User: What surface of arsenate reductase does this antibody Fv cover?

The bacterial target: MTDRLYGIKNCDTVKKARKWLEAKGQQVTFVDFREQELSQDTLKAWVERIGWEAVLNKRSTSFRALDDADKQDIDSAKAISLMLANPTLIKRPVLTRGQDVMTGFKEADYQAWFGL

The starting binder: VH: DVQLQESGPSLVKPSQTLSLTCSVTGDPKKIDYLSWIRKFPGNRLEYMGYVKGNGDTYYNPSLKSRISITRDTSKNQYYLDLNSVTTEDTATYYCANRNGDYWGQGTLVTVSA VL: DIVLTQSPATLSVTPGNSVSLSCRASQSLFYLLHWYQQKSHESPRLLIKFPFRPESGIPSRFSGSGSGTDFTLSINSVETEDFGMYFCQQVNWFRSTFGGGTKLEIK

Computed backbone of the complex, before any changes:
């Protein structure tokens, strides 16, 4: 199975994750959201696997720019719609292996993921 | 609240560059993406592209070779440059946030010799 | 490109009657469609996002429905202030396109 790292290349957290992966000799395929549109089915699968709260970045400037009505009563369908309409609402990076997925970058989580 | 206002020339000659400014007043944090949209005679709307606060851009492929969207965060201004215009670029030009909640009043630009 | 086809091009209605405006997409959009109103000499006004979610201040007579490729804007009991152009917009990923519009006019 191929590990994939999704994000935006010049995002600080994505840069940190990529530097860590290089330093630890881990091979991943990087997928830049600006170059490759994420399919609806892929995002739905992530939300089904780890829940929309783990995927939607409520701390982002993009989320703060939303109207109050958009921020209320969020469920999986609404979260998916918001993120598909504005990919910068997705927590970055996203690390996948087959159906396994996690969002964000924490060294401890990455160490566990790669068995280090 | 946020207010957007377009400014620039109302008449441009063919082959020149059309340059417009969108000025933002109020809360600039509500403008995550600044988009340019134009409305042709006959009421057809065309999404031209956007710039995000960090400088990231998207351009409609039909315009990609001619369009540039930039911003100056210190002035809360956004700019549209459209190169090598023809009479087919005559339209009312709007700036708007990408969510579509805030629109400028629009400015008619006529391309004519 | 995703093509949005709006029908009818023109819809004549007597105030008080109800109407439905159609937007059909060339490929599935999930729920990634918005509706706008534009009156003469005004900027577009966002009415409904993600076909079911009216913007703040939009009268309750406006409602949206649909998903995938077929979307409908409904206006119950049209008022004289509702006449104008109506556009659908798709917002998938970093892209956006508009439909050709429906003109709502007095019968």
């Amino acid at each position: 199975m191929t590990d994939r790292l999704y994000g935006i290349k010049n995002c600080d957290t994505v840069k940190k994750a990529r530097k860590w992966l290089e330093a630890k000799g881990q091979q991943v395929t990087f997928v830049d959201f600006r170059e490759q549109e994420l399919s609806q089915d892929t995002l739905k699968a992530w939300v089904e696997r780890i829940g929309w709260e783990a995927v939607l970045n409520k701390r982002s400037t993009s989320f703060r720019a939303l109207d109050d009505a958009d921020k209320q009563d969020i469920d999986s369908a609404k979260a998916i719609s918001l993120m598909l309409a504005n990919p910068t609402l997705i927590k970055r990076p996203v690390l996948t292996r087959g159906q396994d997925v996690m969002t964000g970058f924490k060294e401890a989580d990455y160490q566990a993921w790669f068995g280090l | 609240d946020v207010q957007l206002q377009e400014s620039g020339p109302s008449l441009v000659k063919p082959s020149q560059t059309l340059s417009l400014t969108c000025s933002v007043t109020g809360d600039p944090k509500k403008i995550d993406y600044l988009s340019w949209i134009r409305k042709f005679p006959g009421n057809r709307l065309e999404y031209m592209g956007y710039v995000k606060g960090n400088g990231d851009t998207y351009y409609n492929p039909s315009l990609k070779s001619r369009i540039s969207i930039t911003r100056d965060t210190s002035k809360n201004q956004y700019y549209l440059d459209l190169n090598s215009v023809t009479t087919e670029d005559t339209a009312t030009y709007y700036c708007a946030n990408r969510n579509g909640d805030y629109w400028g009043q629009g400015t008619l630009v006529t391309v004519s010799a | 490109d995703i093509v949005l086809t709006q029908s009818p091009a023109t819809l004549s209605v007597t105030p008080g009657n109800s109407v439905s405006l159609s937007c059909r997409a060339s490929q599935s959009l999930f729920y990634l469609l918005h509706w706008y109103q534009q009156k003469s000499h005004e900027s577009p006004r966002l009415l409904i996002k993600f076909p079911f979610r009216p913007e703040s201040g939009i009268p309750s007579r406006f409602s949206g429905s649909g998903s995938g490729t077929d979307f409908t804007l409904s206006i119950n009991s049209v008022e004289t202030e509702d006449f104008g152009m109506y556009f659908c917009q798709q917002v998938n990923w970093f892209r956006s396109t508009f439909g050709g519009g429906t003109k709502l006019e007095i019968k």

Expert: It covers a nonpolar patch around the target's I80, L84, A85 and P87, edged by polar residues: R34, E37 and Q40 on one side, S62, D67 and D70 on another. Numbering runs sequentially along each chain, without an antibody scheme. All structures and binding effects here are computed estimates that experiments would have to confirm.

User: For the first round, is heavy-chain Y33→A + light-chain L32→I likely to make the binder stickier?

Expert: Yes, likely stickier, and this becomes the best design so far. In heavy-chain CDR-H1, alanine gives up tyrosine's hydrogen bonds to the target's N86 and T88. In light-chain CDR-L1, leucine lay against the target's S81, L84 and A85, while isoleucine meets only A85. New hydrogen bonds reach the target's T61 and A65 backbone, so the interface may settle differently, but neither change can be credited alone.

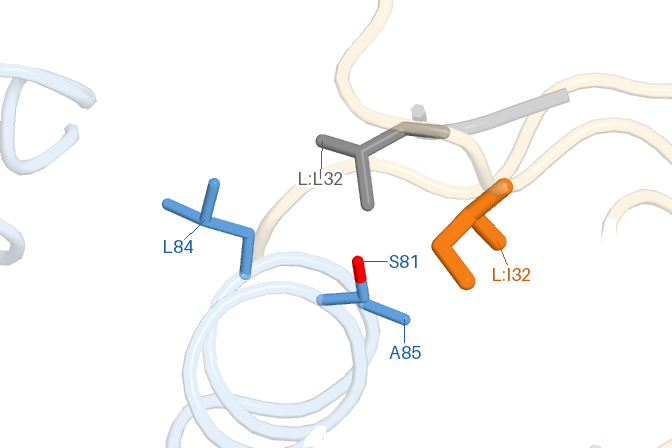
Light-chain L32→I beside the target's S81, L84 and A85, with the old side chain gray, the new one orange and target residues blue. Each close-up shows one of several predicted models, with close polar atoms joined by dashes; only those that persist from model to model count as bonds in the text.

User: Does heavy-chain R98→T + light-chain Y31→S make it stick better?

Expert: No, predicted binding is far worse, and the pair is dropped. The variant has no reliable placement on the target. Arginine in CDR-H3 hydrogen-bonded to the target's A85 backbone, probably beyond threonine's reach, while the CDR-L1 tyrosine only grazed the target's S81. Either loss could contribute.

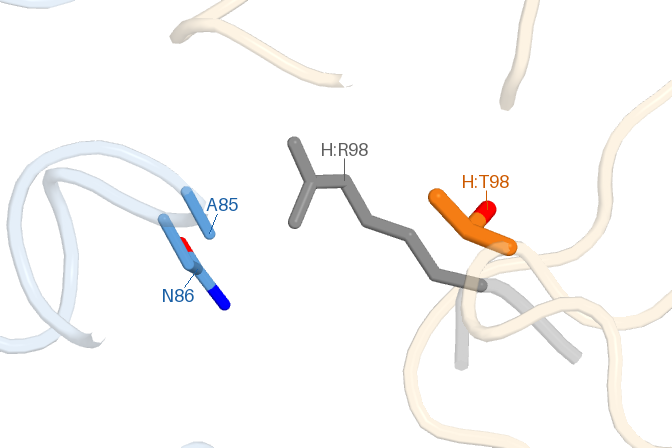
Heavy-chain R98→T near the target's A85 and N86.

User: How's binding affected by light-chain F30→P + I32→P?

Expert: Very negatively in the prediction, so neither stays. No dependable bound structure emerges. F30 spread across the target's Q40, K44, I80, S81 and L84, and I32 touched its A85. Prolines remove the aromatic surface and restrict the backbone, which may distort CDR-L1.

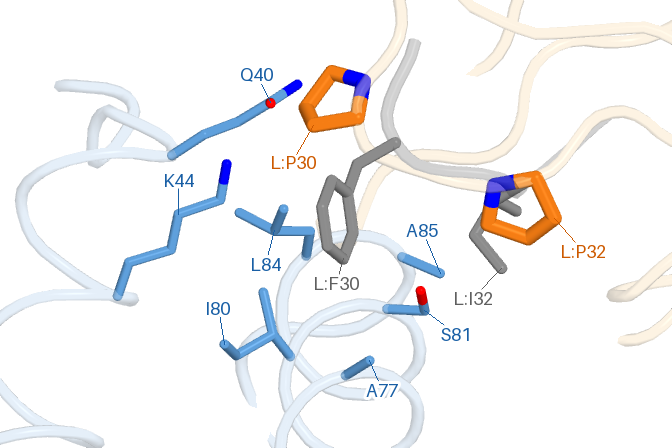
Light-chain F30→P + I32→P, overlaid on the earlier design's pose, with the target's Q40, K44, I80, L84 and A85.

User: What does light-chain S28→N do to affinity?

Expert: It leaves predicted affinity about the same, and serine stays. Both small polar residues merely brush the target's Q40 from CDR-L1, so the amide appears to add nothing.

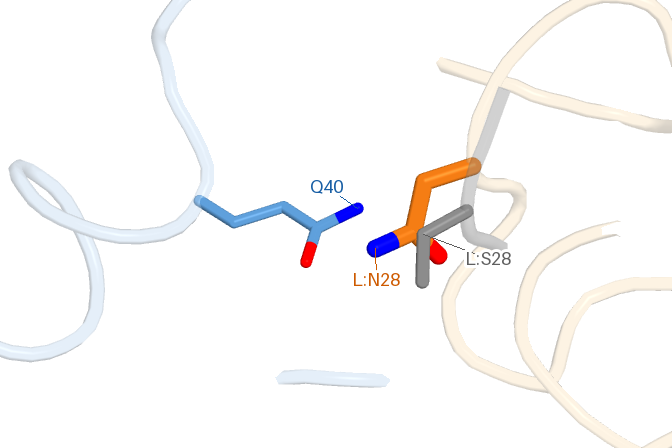
Light-chain S28→N next to the target's Q40.

User: Is light-chain N92→H a favourable change?

Expert: Yes, it is predicted to be favourable and is carried forward. Histidine in CDR-L3 keeps asparagine's hydrogen bond to the target's E37 and also rests against that residue, plausibly adding contact surface at no polar cost. The heavy-chain T57 backbone also gains a hydrogen bond to the target's R34.

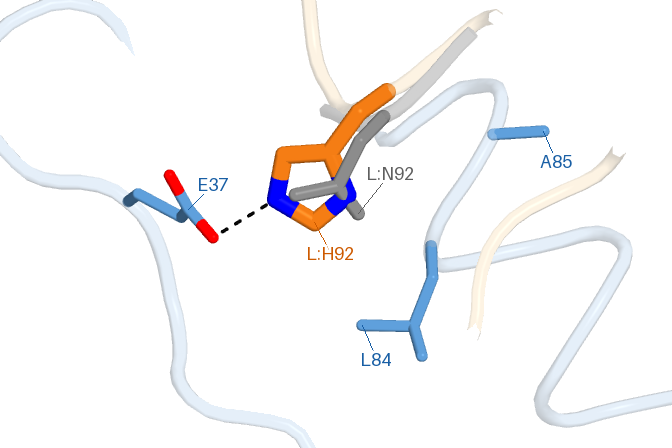
Light-chain N92→H with the target's E37, L84 and A85.

User: Is light-chain H92→Y likely to make it stickier?

Expert: Yes, likely stickier, making this the best design so far. Tyrosine gives up the hydrogen bond to the target's E37, but lies against E37, Q40 and L84 and hydrogen-bonds to Q40. Light-chain Q27 now bonds to that E37, and light-chain S28 to that Q40. A ring with a polar tip seems suited to this border between nonpolar and polar surface.

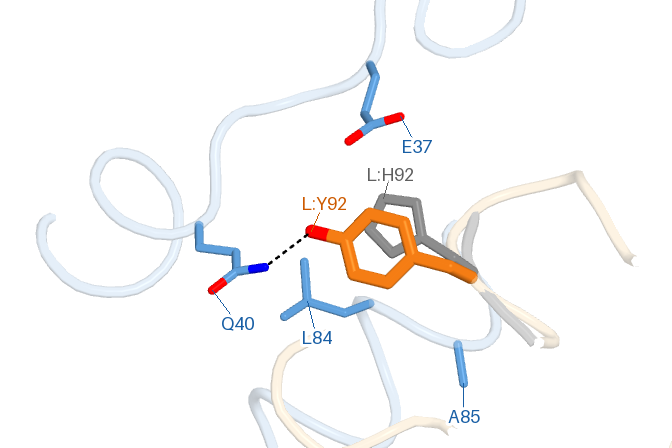
Light-chain H92→Y among the target's E37, Q40, L84 and A85.

User: Does heavy-chain T57→I + light-chain F30→Y + light-chain R53→N improve binding?

Expert: No, modelled binding worsens, and all are discarded. Tyrosine covers the same target residues as phenylalanine did. Isoleucine in CDR-H2 loses the backbone hydrogen bond to the target's R34, and asparagine in CDR-L2 loses arginine's salt bridge to the target's D70 and contact with A69. Those losses are plausible causes, though neither is isolated.

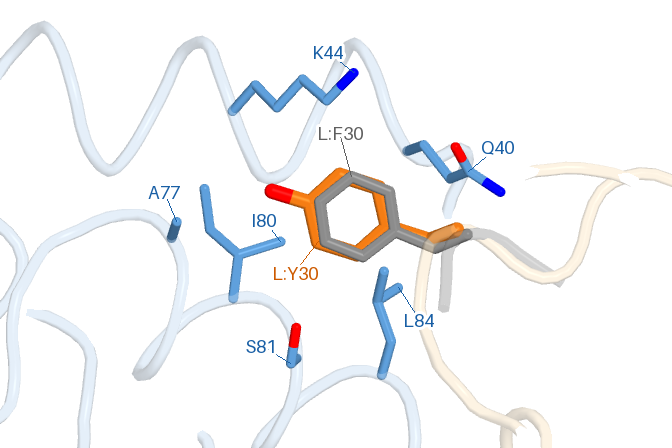
Light-chain F30→Y against the target's Q40, K44, I80, S81 and L84.

User: How's binding affected by light-chain S28→T + Y92→W?

Expert: Very negatively, by the prediction, so S28 and Y92 remain. Tryptophan touches and hydrogen-bonds to the target's E37 but leaves Q40 and L84, while threonine loses serine's hydrogen bonds to Q40. The bulkier pair seems to undo the network around that glutamine.

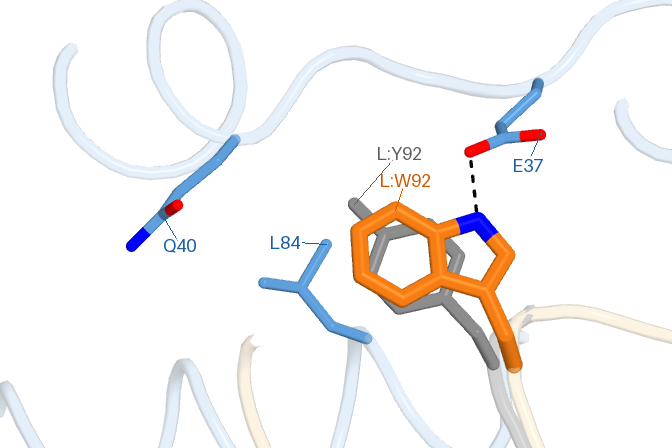
Light-chain Y92→W with the target's E37, Q40 and L84.

User: What does heavy-chain D32→W do to affinity?

Expert: It reduces predicted affinity and is set aside. Aspartate in CDR-H1 hydrogen-bonded to the target's S62 and N86, whereas tryptophan only leans on S62, A65 and N86. Heavy-chain K52 and R98 also lose their bonds to the target's S62 and A85. Bulk appears a poor substitute for polar pairing here.

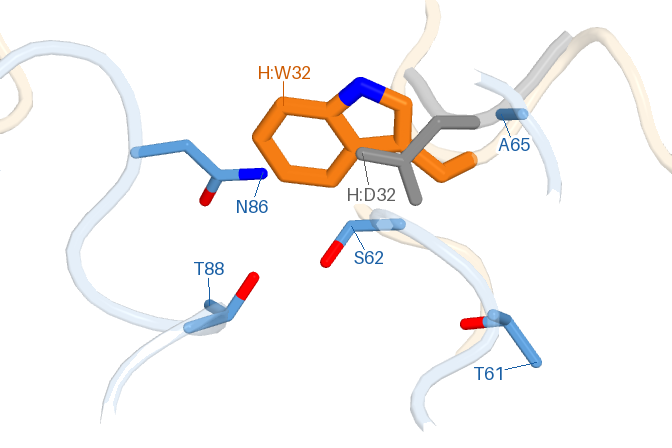
Heavy-chain D32→W near the target's S62, A65 and N86.

User: Is heavy-chain K52→T + R98→I favourable?

Expert: No, it is computed to be unfavourable and is not kept. Lysine in CDR-H2 hydrogen-bonded to the target's S62 and touched T88, while arginine bonded to its A85 backbone. Neither replacement holds a lasting contact, suggesting that these shorter, branched side chains cannot span the gap.

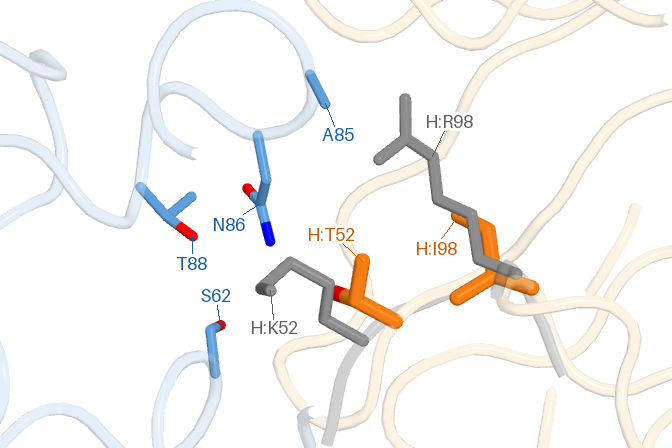
Heavy-chain K52→T + R98→I with the target's S62, A85, N86 and T88.

User: Is heavy-chain D56→G + light-chain R53→T + light-chain F94→R likely to make it stickier?

Expert: No, likely far less sticky, so the best design so far stands. The variant's position on the target is uncertain. D56 in CDR-H2 only skimmed the target's R34, R53 formed a salt bridge with its D70, and F94 in CDR-L3 nestled against its F33, R34 and P87. The damage cannot be assigned to one change.

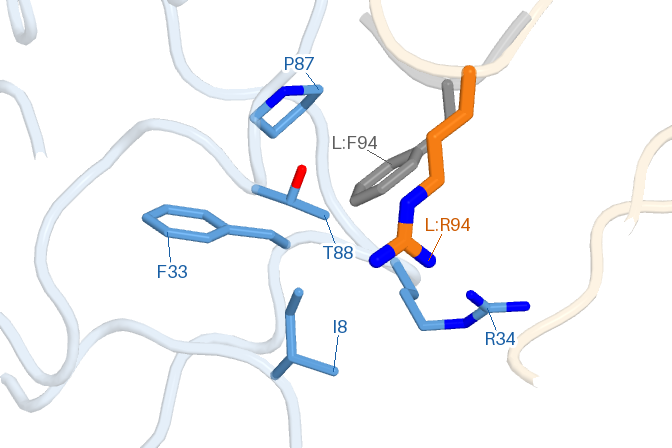
Light-chain F94→R, overlaid on the earlier design's pose, near the target's F33, R34 and P87.

User: Does heavy-chain N99→Q + light-chain F94→R make it stick better?

Expert: No, predicted binding stays roughly where it was, and the pair is not adopted. Glutamine in CDR-H3 turns faint contacts into a hydrogen bond to the target's A65 backbone and contact with L66. Arginine leaves the target's F33 but still meets R34 and P87, bonding to the R34 backbone. Other contacts with the target's R34, E37 and Q40 slip, so gains and losses may cancel. F94→R is thus tolerable in this combination.

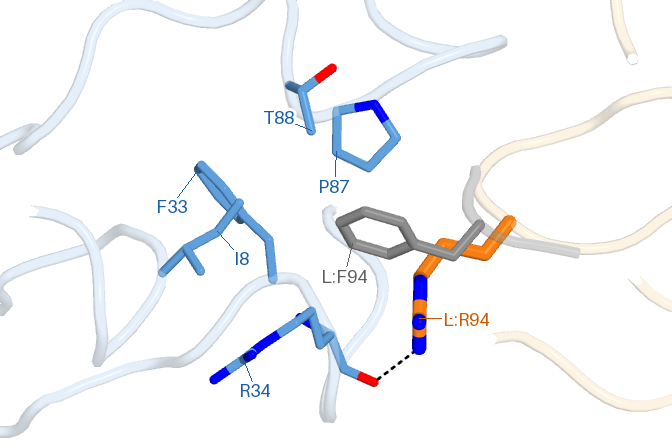
Light-chain F94→R beside the target's F33, R34 and P87.

User: How's binding affected by heavy-chain D32→S + light-chain R95→W?

Expert: The computed effect is strongly negative, and both are dropped. Serine loses aspartate's hydrogen bonds to the target's S62 and N86. Tryptophan in CDR-L3 loses arginine's salt bridge to the target's E37 and finds no stable partner. Polar anchors disappear on both flanks, which probably explains the fall.

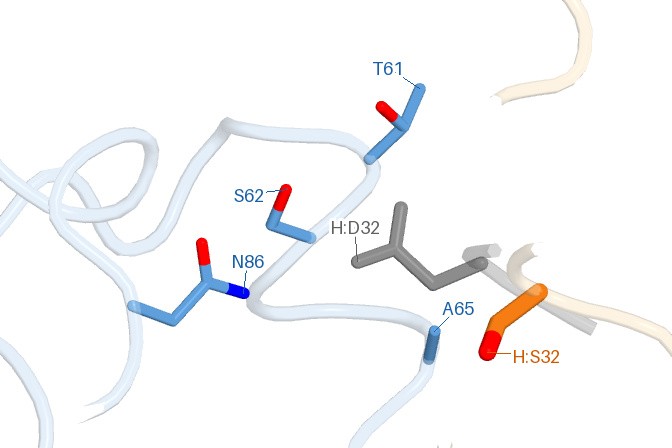
Heavy-chain D32→S with the target's T61, S62, A65 and N86.

User: What does light-chain L29→I + Y92→F + F94→D do to affinity?

Expert: It sharply reduces predicted affinity, so none is retained. No trustworthy complex emerges. L29 in CDR-L1 hardly met the target's Q40. Phenylalanine lacks the hydroxyl that let Y92 bond to Q40, and aspartate brings a short, charged group to where F94 met the target's F33 and P87. Either could hurt, as could a shift in CDR-L1.

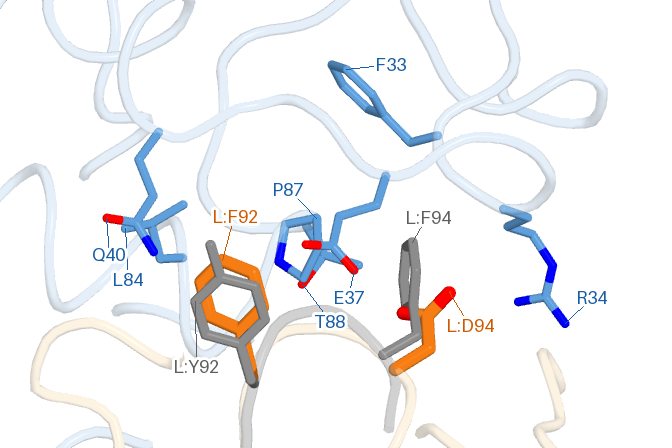
Light-chain F94→D + Y92→F, overlaid on the earlier design's pose, with the target's F33, E37, Q40, L84 and P87.

User: Is light-chain R95→D favourable?

Expert: No, it is predicted to be very unfavourable, and arginine stays. The salt bridge to the target's E37 vanishes, as do hydrogen bonds from light-chain Q27 to E37 and from the light-chain S28 backbone to the target's Q40. Aspartate may also repel E37. Since tryptophan loses this salt bridge too, the positive charge looks important.

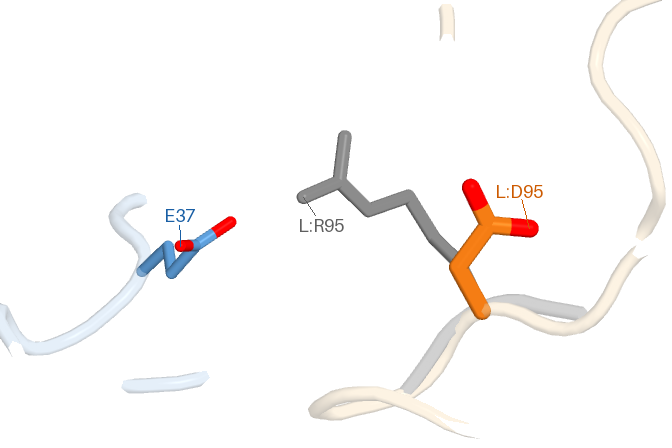
Light-chain R95→D near the target's E37.

User: Is heavy-chain D56→S likely to make it stickier?

Expert: No, likely about unchanged, so aspartate remains. Although D56 formed a salt bridge with the target's R34 in the starting design, it only grazes R34 in the best design so far, as does serine. Its charge apparently contributes little now.

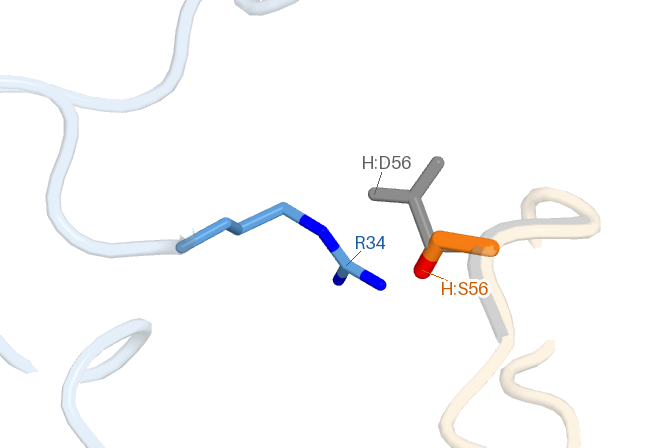
Heavy-chain D56→S beside the target's R34.

User: Does heavy-chain N99→Q + light-chain E55→M + light-chain V91→I make it stick better?

Expert: Yes, predicted binding improves, and all are kept. Methionine in CDR-L2 removes a negative charge close to the target's D67. Isoleucine in CDR-L3 settles against the target's A85, which valine scarcely reached. Glutamine only brushes the target's L66 and D70. Less repulsion and a snugger fit are plausible reasons, though the changes are not separated.

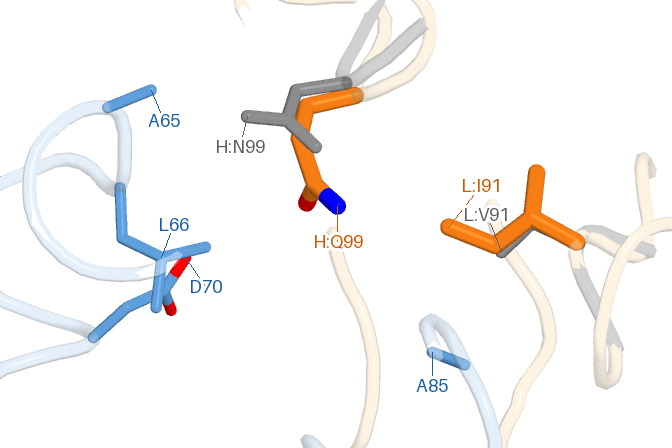
Light-chain V91→I and heavy-chain N99→Q with the target's A65, L66, D70 and A85.

User: Which design comes out best overall?

Expert: That last one, which carries heavy-chain Y33→A + N99→Q and light-chain L32→I + E55→M + V91→I + N92→Y. It is predicted to bind far better than the start, with a confidently modelled interface.

Its sequence: VH: DVQLQESGPSLVKPSQTLSLTCSVTGDPKKIDALSWIRKFPGNRLEYMGYVKGNGDTYYNPSLKSRISITRDTSKNQYYLDLNSVTTEDTATYYCANRQGDYWGQGTLVTVSA VL: DIVLTQSPATLSVTPGNSVSLSCRASQSLFYILHWYQQKSHESPRLLIKFPFRPMSGIPSRFSGSGSGTDFTLSINSVETEDFGMYFCQQIYWFRSTFGGGTKLEIK

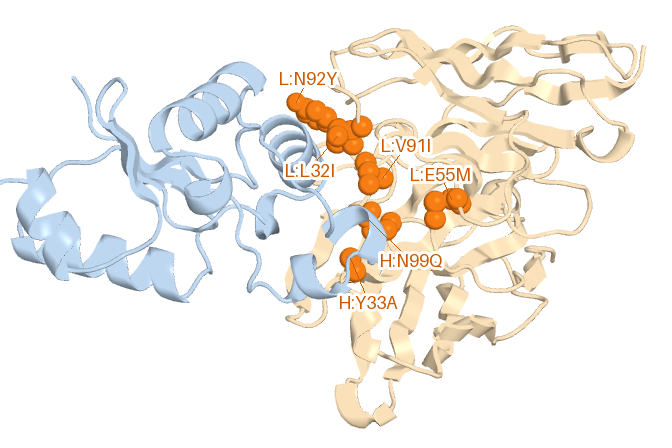
The whole final complex, with the target pale blue, the binder pale orange and side chains that differ from the start as orange spheres.

User: What does this target want from a binder?

Expert: The predictions favour aromatic and aliphatic cover over the target's nonpolar patch, from light-chain F30, I32, F50, I91, W93 and F94. W93 is never varied, but it lies against the target's F33, L38, L84, P87 and I90 and hydrogen-bonds to the target backbone. At light-chain position 92, tyrosine does best among the residues tried, touching the target's L84 while bonding to Q40.

Around the rim, they favour matched polar partners. Light-chain R95 pairs with the target's E37, light-chain S28 with Q40, and light-chain K49 and R53 with D67 and D70. Heavy-chain D32 offers a compact hydrogen-bond acceptor to the target's S62 and N86, while the long heavy-chain K52 and R98 reach its S62, T88 and A85 backbone.

The predictions argue against acid at light-chain 95 and tryptophan at heavy-chain 32. Less certainly, because the changes come in groups, they also disfavour prolines in CDR-L1, shortening the long basic side chains, and negative charge facing the target's D67.